User: The target is a response regulator from Planctomycetota, possibly a single domain of it, and the binder is a nanobody.

Target sequence: MAEPKLILIIDDDREIASTLQAVLQHAGYRVALAPNGMEGQRLIETLSPDLVITDMMMPRMGGFPVLEFIRTLAKKPRVIMITANEGGRHKAYAEMLGVDDYLRKPFPMEALVESVHRILAPLAEGEEPAPKKITRKKS

Starting nanobody: QWQLVESGGGLVQAGGSLRLSCTASGFTFSLYNMGWYRQTAGNEREWVAFIDTGGIAIYADSVKGRFTISRDNAKNTVYLQMNSLKPEDTAVYYCAAEDYNDEPLSWGQGTPVTVSS

Folding the sequences together gives this model.
Amino acid sequence: MAEPKLILIIDDDREIASTLQAVLQHAGYRVALAPNGMEGQRLIETLSPDLVITDMMMPRMGGFPVLEFIRTLAKKPRVIMITANEGGRHKAYAEMLGVDDYLRKPFPMEALVESVHRILAPLAEGEEPAPKKITRKKS
Amino acid sequence: QWQLVESGGGLVQAGGSLRLSCTASGFTFSLYNMGWYRQTAGNEREWVAFIDTGGIAIYADSVKGRFTISRDNAKNTVYLQMNSLKPEDTAVYYCAAEDYNDEPLSWGQGTPVTVSS
Repeated sequence: MAEPKLILIIDDDREIASTLQAVLQHAGYRVALAPNGMEGQRLIETLSPDLVITDMMMPRMGGFPVLEFIRTLAKKPRVIMITANEGGRHKAYAEMLGVDDYLRKPFPMEALVESVHRILAPLAEGEEPAPKKITRKKS
Repeated sequence: QWQLVESGGGLVQAGGSLRLSCTASGFTFSLYNMGWYRQTAGNEREWVAFIDTGGIAIYADSVKGRFTISRDNAKNTVYLQMNSLKPEDTAVYYCAAEDYNDEPLSWGQGTPVTVSS
């Protein structure tokens, strides 16, 4: 049996991070926390999470530097960015960096859980990973 | 001291082109995302273009297809190539270094651009 999927939450607001952790653990996921983008980047490297949920605005290293780092990885985690900001340019940049979902605060916890389930859903029997492009050389 | 110095502004006829430059000093330029903004009298500065440290660029809808942002990290310089200029592009143009939340942290003094009909 495969281990539960690992989610890394990167958010400098401890109350928000603890709430998300509790909700997602109850939903059956393993959850790690990082209080800023620097620690988030370190944990991405050491834990190889399946999903990163990152806040956009954080001191010292915000969510965008984390997305920029993720883009350099050969095996990329899936990404949800959360933000209070409605700004079109920030959403456009996040989309260019390949986020899987972009959630504006406030959002209901059910919406977050639903997005996480959809993004991390096990591949159905017969379902191909990723779009129709060939992903790797055949062994 | 962080300094950003814009240059290349001037008077140009509609349909013409200008290339703006912004030279940075006092910080490690290659570590910062950069933006161009513009301001007309009586209005707030509006975002025009943005480029990340790796060269990914995004543009305001009003300038897409006409303006191109680029950077040369070896020269500590960000550029704005402005083509097919319109009278509506008349403004003072500012470059900005962006913080790690992609918000303007430091500004230049501006370079005026006038597009005559």

What is the site like?

Reply: It combines helical residues, including Phe64, Glu68, Arg89, His90, Tyr93 and Met96, with a methionine-rich loop running from target Met56 to Gly62. All structures and outcomes here are computed, with each effect judged from a predicted interface and nothing measured in a lab. Numbering runs sequentially along each chain and follows no antibody scheme.

User: Call the best design so far the incumbent, and build each candidate on it. What does binder Ile58 to Val do?

Reply: Predicted affinity decreases, so the start remains the incumbent. In CDR2, Ile58 rests against target Arg89 and Tyr93. Valine is one carbon smaller, and with it the nanobody has no reliable placement, suggesting that the extra reach matters.

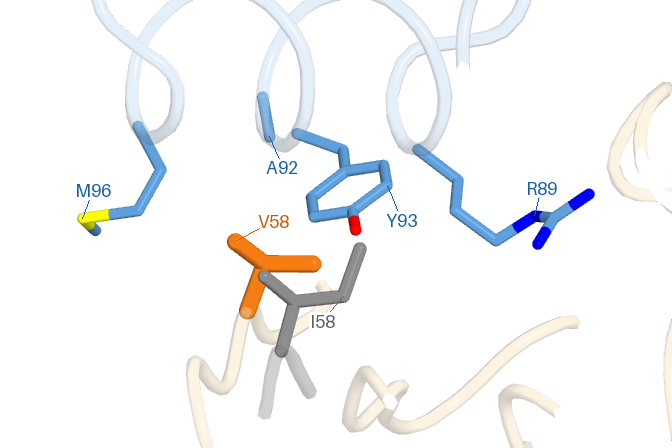
Binder Ile58 to Val, with the old side chain gray, the new one orange, and target Arg89, Ala92, Tyr93 and Met96 blue. Throughout, dashed lines are the polar contacts of just the one model drawn; the text follows the consensus of the predictions, so the two can differ.

User: What about Asp102 to Phe in CDR3?

Reply: This candidate is more likely to bind, by the model, and becomes the incumbent. Aspartate touches target Phe64 and makes backbone hydrogen bonds to Arg89 and His90, but sits near the similarly charged Glu68. Phenylalanine lies against Phe64, Arg89, His90 and Tyr93. Removing the repulsion and adding nonpolar surface probably outweigh the lost hydrogen bonds, which include those from binder Asn33 and Asn101.

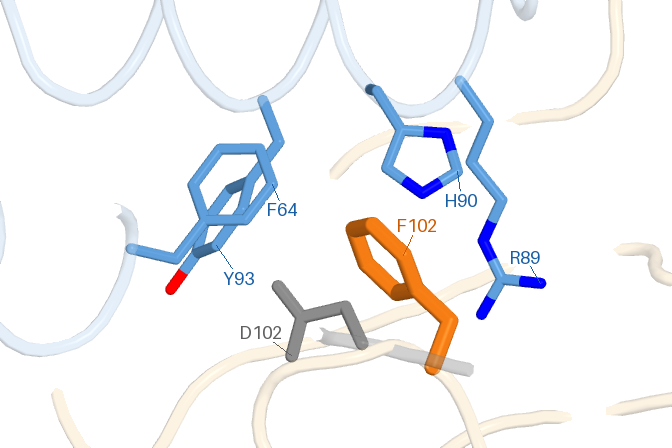
Binder Asp102 to Phe, with target Phe64, Arg89, His90 and Tyr93.

User: And binder Asp52 to Tyr together with Phe102 to Tyr?

Reply: Predicted affinity decreases sharply, and the incumbent stays. Asp52, in CDR2, hydrogen-bonds to target Tyr93, which binder Phe102 also touches. With both tyrosines, the model cannot settle on an arrangement. Bulk at 52 or a hydroxyl at 102 could be responsible, and this pair cannot separate them.

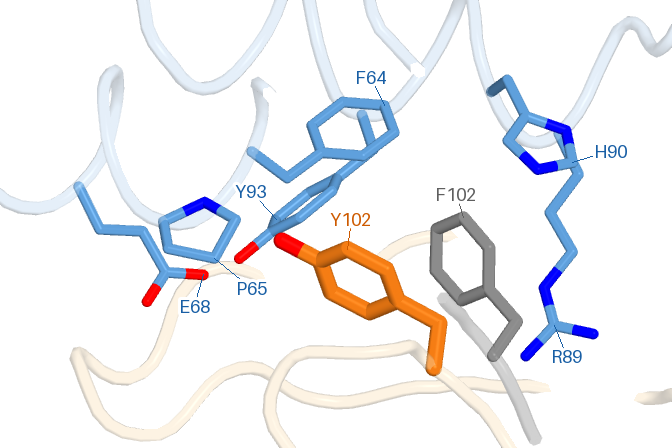
Binder Phe102 to Tyr, overlaid on the earlier design's pose, with target Phe64, Glu68, Arg89, His90 and Tyr93.

User: How does Ile56 to Tyr in CDR2 fare?

Reply: By the model, it is far less likely to bind, so isoleucine stays. Ile56 contacts target Arg71, Tyr93 and Met96, whereas the tyrosine candidate cannot be placed with confidence. The ring may be too bulky, or its hydroxyl too polar.

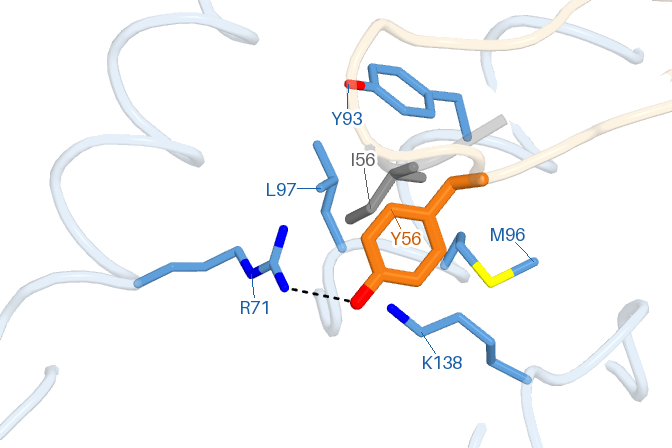
Binder Ile56 to Tyr, with target Arg71, Tyr93, Met96 and Leu97.

User: And the same Ile56 to Phe?

Reply: Predicted affinity again decreases greatly, leaving the incumbent in place. No dependable complex emerges to replace the isoleucine contacts. Since phenylalanine lacks the hydroxyl, the large, rigid ring is the likelier problem in both candidates.

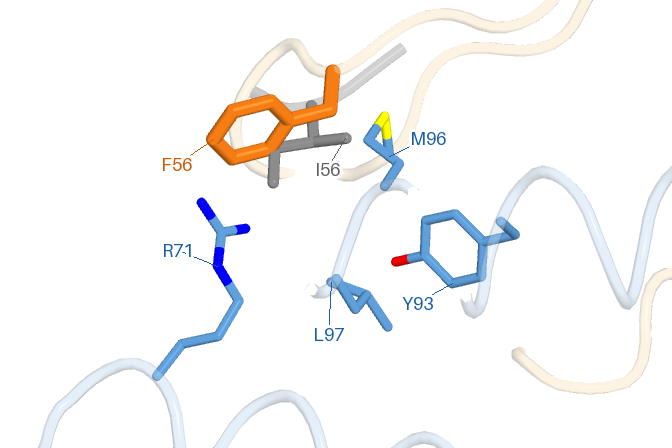
Binder Ile56 to Phe, with target Arg71, Tyr93, Met96 and Leu97.

User: What happens with Asn33 to Tyr in CDR1?

Reply: Predicted affinity increases, and Tyr33 joins Phe102 in the incumbent. Asparagine only grazes target Glu68 in this background, while tyrosine lies against it and forms a hydrogen bond. The longer side chain seems to span a gap, bringing a donor to the carboxylate.

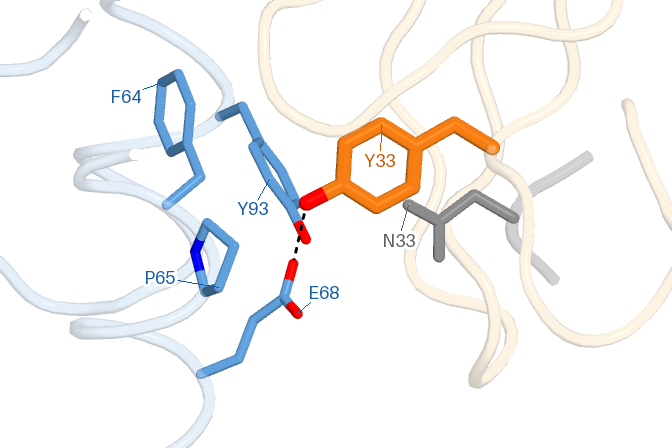
Binder Asn33 to Tyr, with target Phe64, Pro65, Glu68 and Tyr93.

User: What about Phe50 to Leu in CDR2?

Reply: The model rates it less likely to bind, so it is set aside. Phenylalanine leans on target Tyr93, but leucine keeps no lasting contact. Binder Tyr33 also trades its packing against target Glu68 for Tyr93. Leucine is nonpolar too, but probably lacks the reach.

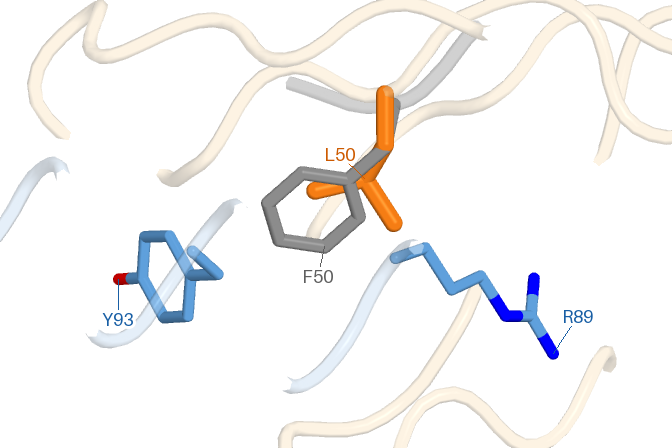
Binder Phe50 to Leu, with target Arg89 and Tyr93.

User: How does Glu98 to Tyr in CDR3 compare?

Reply: Predicted affinity decreases, and Glu98 is retained. Glutamate forms a salt bridge with target Arg89, whereas tyrosine finds no consistent partner. Binder Asn101 and Glu103 pick up contacts with the target loop, apparently too little to make up for the charge pairing.

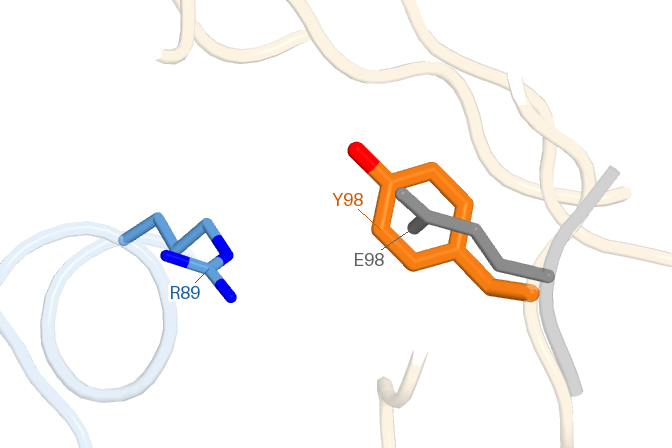
Binder Glu98 to Tyr, with target Arg89.

User: And binder Asp52 to Glu with Glu103 to Val?

Reply: This pair is much less likely to bind, by the model, and neither substitution is kept. The incumbent's Asp52 bonds to target Tyr93, while Glu103 in CDR3 has no regular partner. The candidate's placement is uncertain. A longer acid at 52 might disturb that bond or approach target Glu68, but the valine could also contribute.

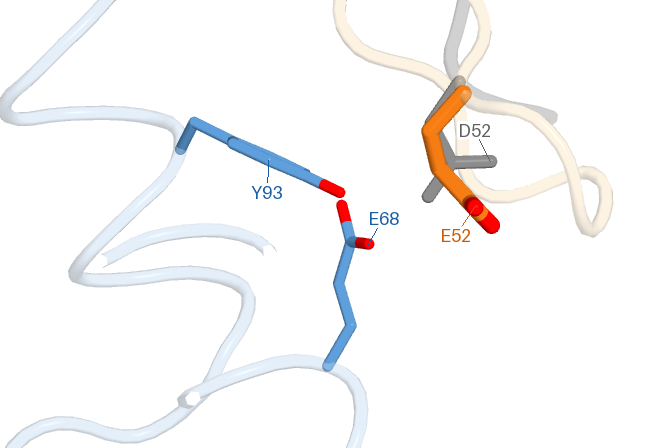
Binder Asp52 to Glu, with target Glu68 and Tyr93.

User: What do binder Phe50 to Arg and Tyr100 to Ala do together?

Reply: They bring a large decrease in predicted affinity, so the incumbent holds. Phe50 meets target Tyr93, and Tyr100 in CDR3 meets target Pro65. Without these rings, no trustworthy pose appears. Either the added charge or the lost packing surface could explain it.

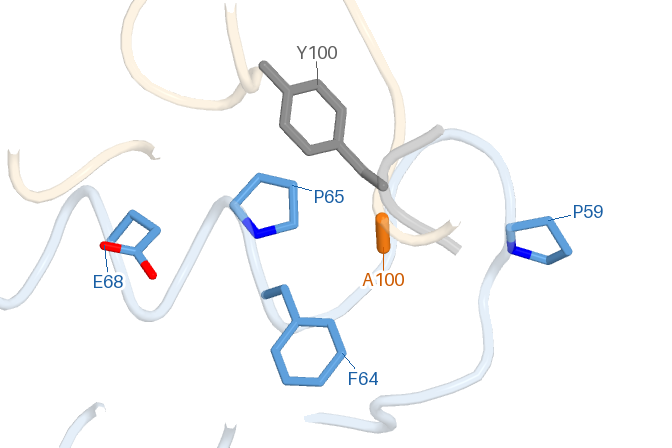
Binder Tyr100 to Ala, with target Pro59, Phe64, Pro65 and Glu68.

User: What about binder Phe50 to Met with Asp52 to Ser?

Reply: Predicted affinity is essentially unchanged, and the incumbent stays. Methionine preserves the packing against target Tyr93, serine preserves the hydrogen bond, and binder Tyr33 now touches that residue too. Serine also removes a negative charge near target Glu68, and the contacts do not explain why no gain follows.

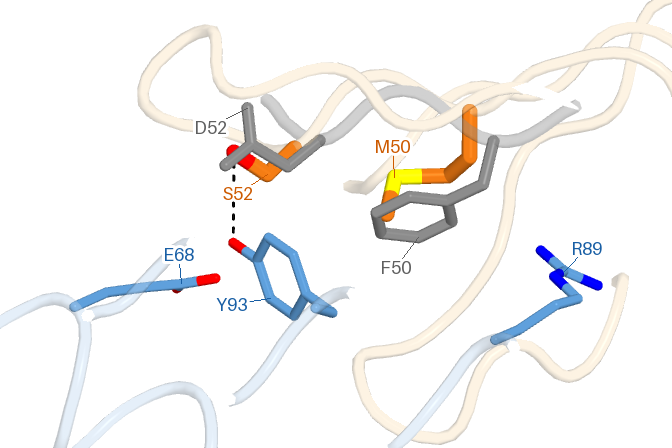
Binder Phe50 to Met and Asp52 to Ser, with target Glu68, Arg89 and Tyr93.

User: How do binder Tyr33 to His and Ile58 to Ser fare?

Reply: Binding becomes far less likely, by the model, so both are dropped. Tyr33 bonds to target Glu68, and Ile58 covers target Arg89, Ala92 and Tyr93. The candidate has no well-defined pose. Both replacements are shorter and may fall short of these partners, though their separate effects are unknown.

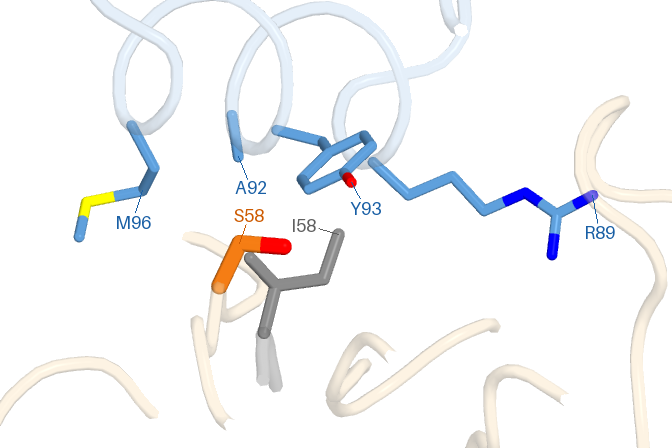
Binder Ile58 to Ser, with target Arg89, Ala92, Tyr93 and Met96.

User: And binder Phe102 to Tyr on its own?

Reply: Predicted affinity decreases steeply, and Phe102 remains. Phenylalanine nestles among target Phe64, Arg89, His90 and Tyr93, yet adding a hydroxyl leaves the complex unresolved. The pocket may lack room or a bonding partner for it. This substitution could suffice to explain the earlier double-tyrosine result, so Asp52 to Tyr cannot be judged.

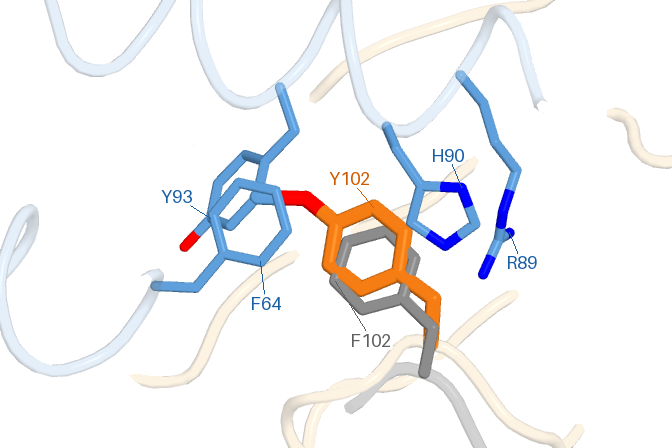
Binder Phe102 to Tyr, with target Phe64, Arg89, His90 and Tyr93.

User: What happens with binder Phe50 to Leu plus Glu103 to Ser?

Reply: The candidate is less likely to bind, by the model, and is not adopted. Leucine again loses touch with target Tyr93, while neither residue at 103 engages the target steadily. The result resembles that of Phe50 to Leu alone, suggesting that the serine changes little.

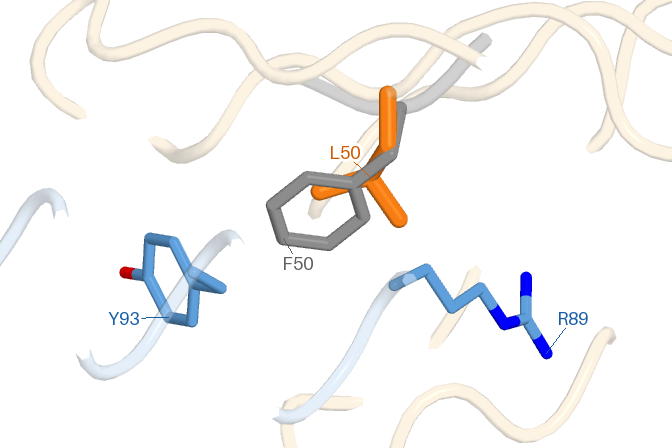
Binder Phe50 to Leu, with target Arg89 and Tyr93.

User: What about binder Ile56 to Met with Phe102 to Met?

Reply: Predicted affinity increases greatly, making this the incumbent. Binder position 56 shifts from target Arg71, Tyr93 and Met96 to the nonpolar pair Met96 and Leu97. Met102 keeps phenylalanine's neighbours and adds a backbone hydrogen bond to target Arg89, although binder Glu98 loses its salt bridge. Flexible nonpolar chains may fit these surfaces more closely, but neither substitution can be credited alone.

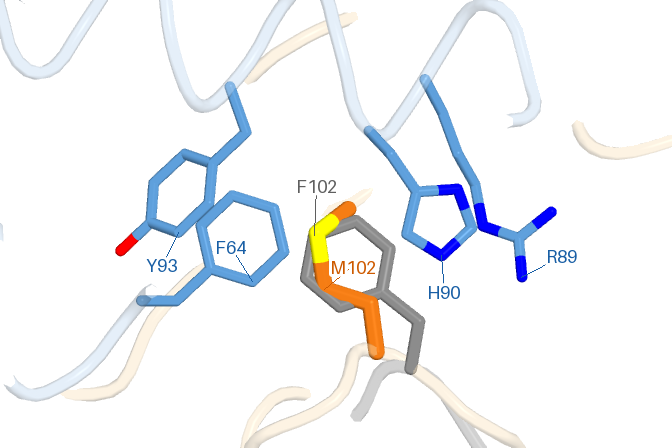
Binder Phe102 to Met, with target Phe64, Arg89, His90 and Tyr93.

User: How does binder Tyr33 to Val compare?

Reply: By the model, it is much less likely to bind, so tyrosine stays. Valine gives up the hydrogen bond and packing with target Glu68 and finds no stable replacement, presumably because it is short and has no side-chain donor. Binder Ile58 also loses contact with target Arg89.

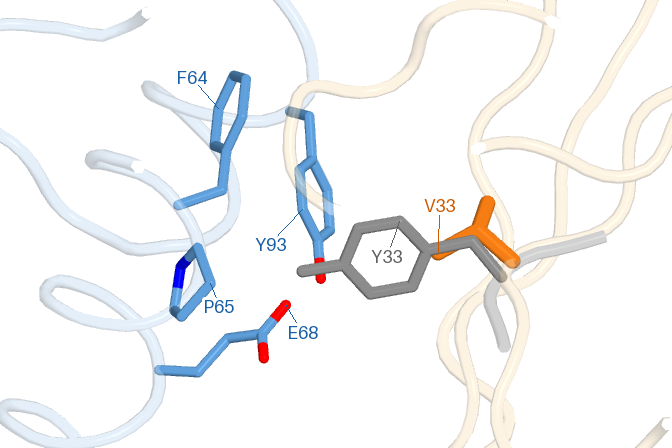
Binder Tyr33 to Val, with target Phe64, Pro65, Glu68 and Tyr93.

User: Which design ranks highest overall?

Reply: The one carrying Asn33 to Tyr, Ile56 to Met and Asp102 to Met relative to the start. Its predicted affinity is far higher, and its interface is modelled with confidence.

Final nanobody: QWQLVESGGGLVQAGGSLRLSCTASGFTFSLYYMGWYRQTAGNEREWVAFIDTGGMAIYADSVKGRFTISRDNAKNTVYLQMNSLKPEDTAVYYCAAEDYNMEPLSWGQGTPVTVSS

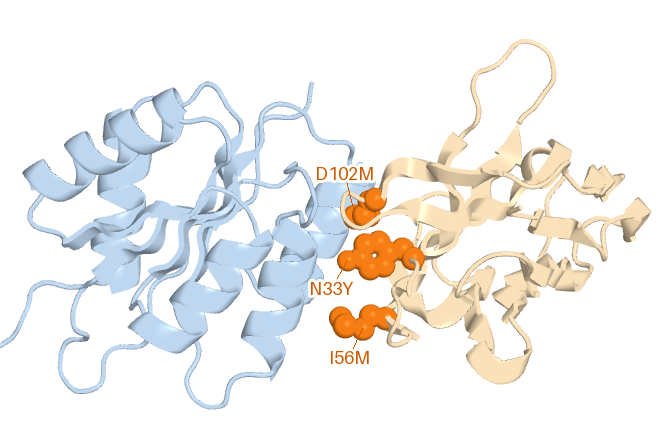
The whole final complex, with the target pale blue, the binder pale orange, and side chains that differ from the start as orange spheres.

User: What does this target want from a binder?

Reply: The predictions favor a nonpolar side chain at binder 102, among target Phe64, Arg89, His90 and Tyr93, with methionine doing best when paired with another at binder 56, against target Met96 and Leu97. They also favor tyrosine at 33 to reach target Glu68.

Around target Tyr93, they favor isoleucine at binder 58, phenylalanine at 50 and a short hydrogen-bonding residue at 52, with the Met50 and Ser52 pair doing about as well. Binder Tyr100 and Asn101 cover the target loop. Glutamate is preferred to tyrosine at 98, though the top design does without its salt bridge.

The predictions argue against aromatic rings at binder 56, aspartate or tyrosine at 102, leucine at 50, and shorter side chains at 33 or 58.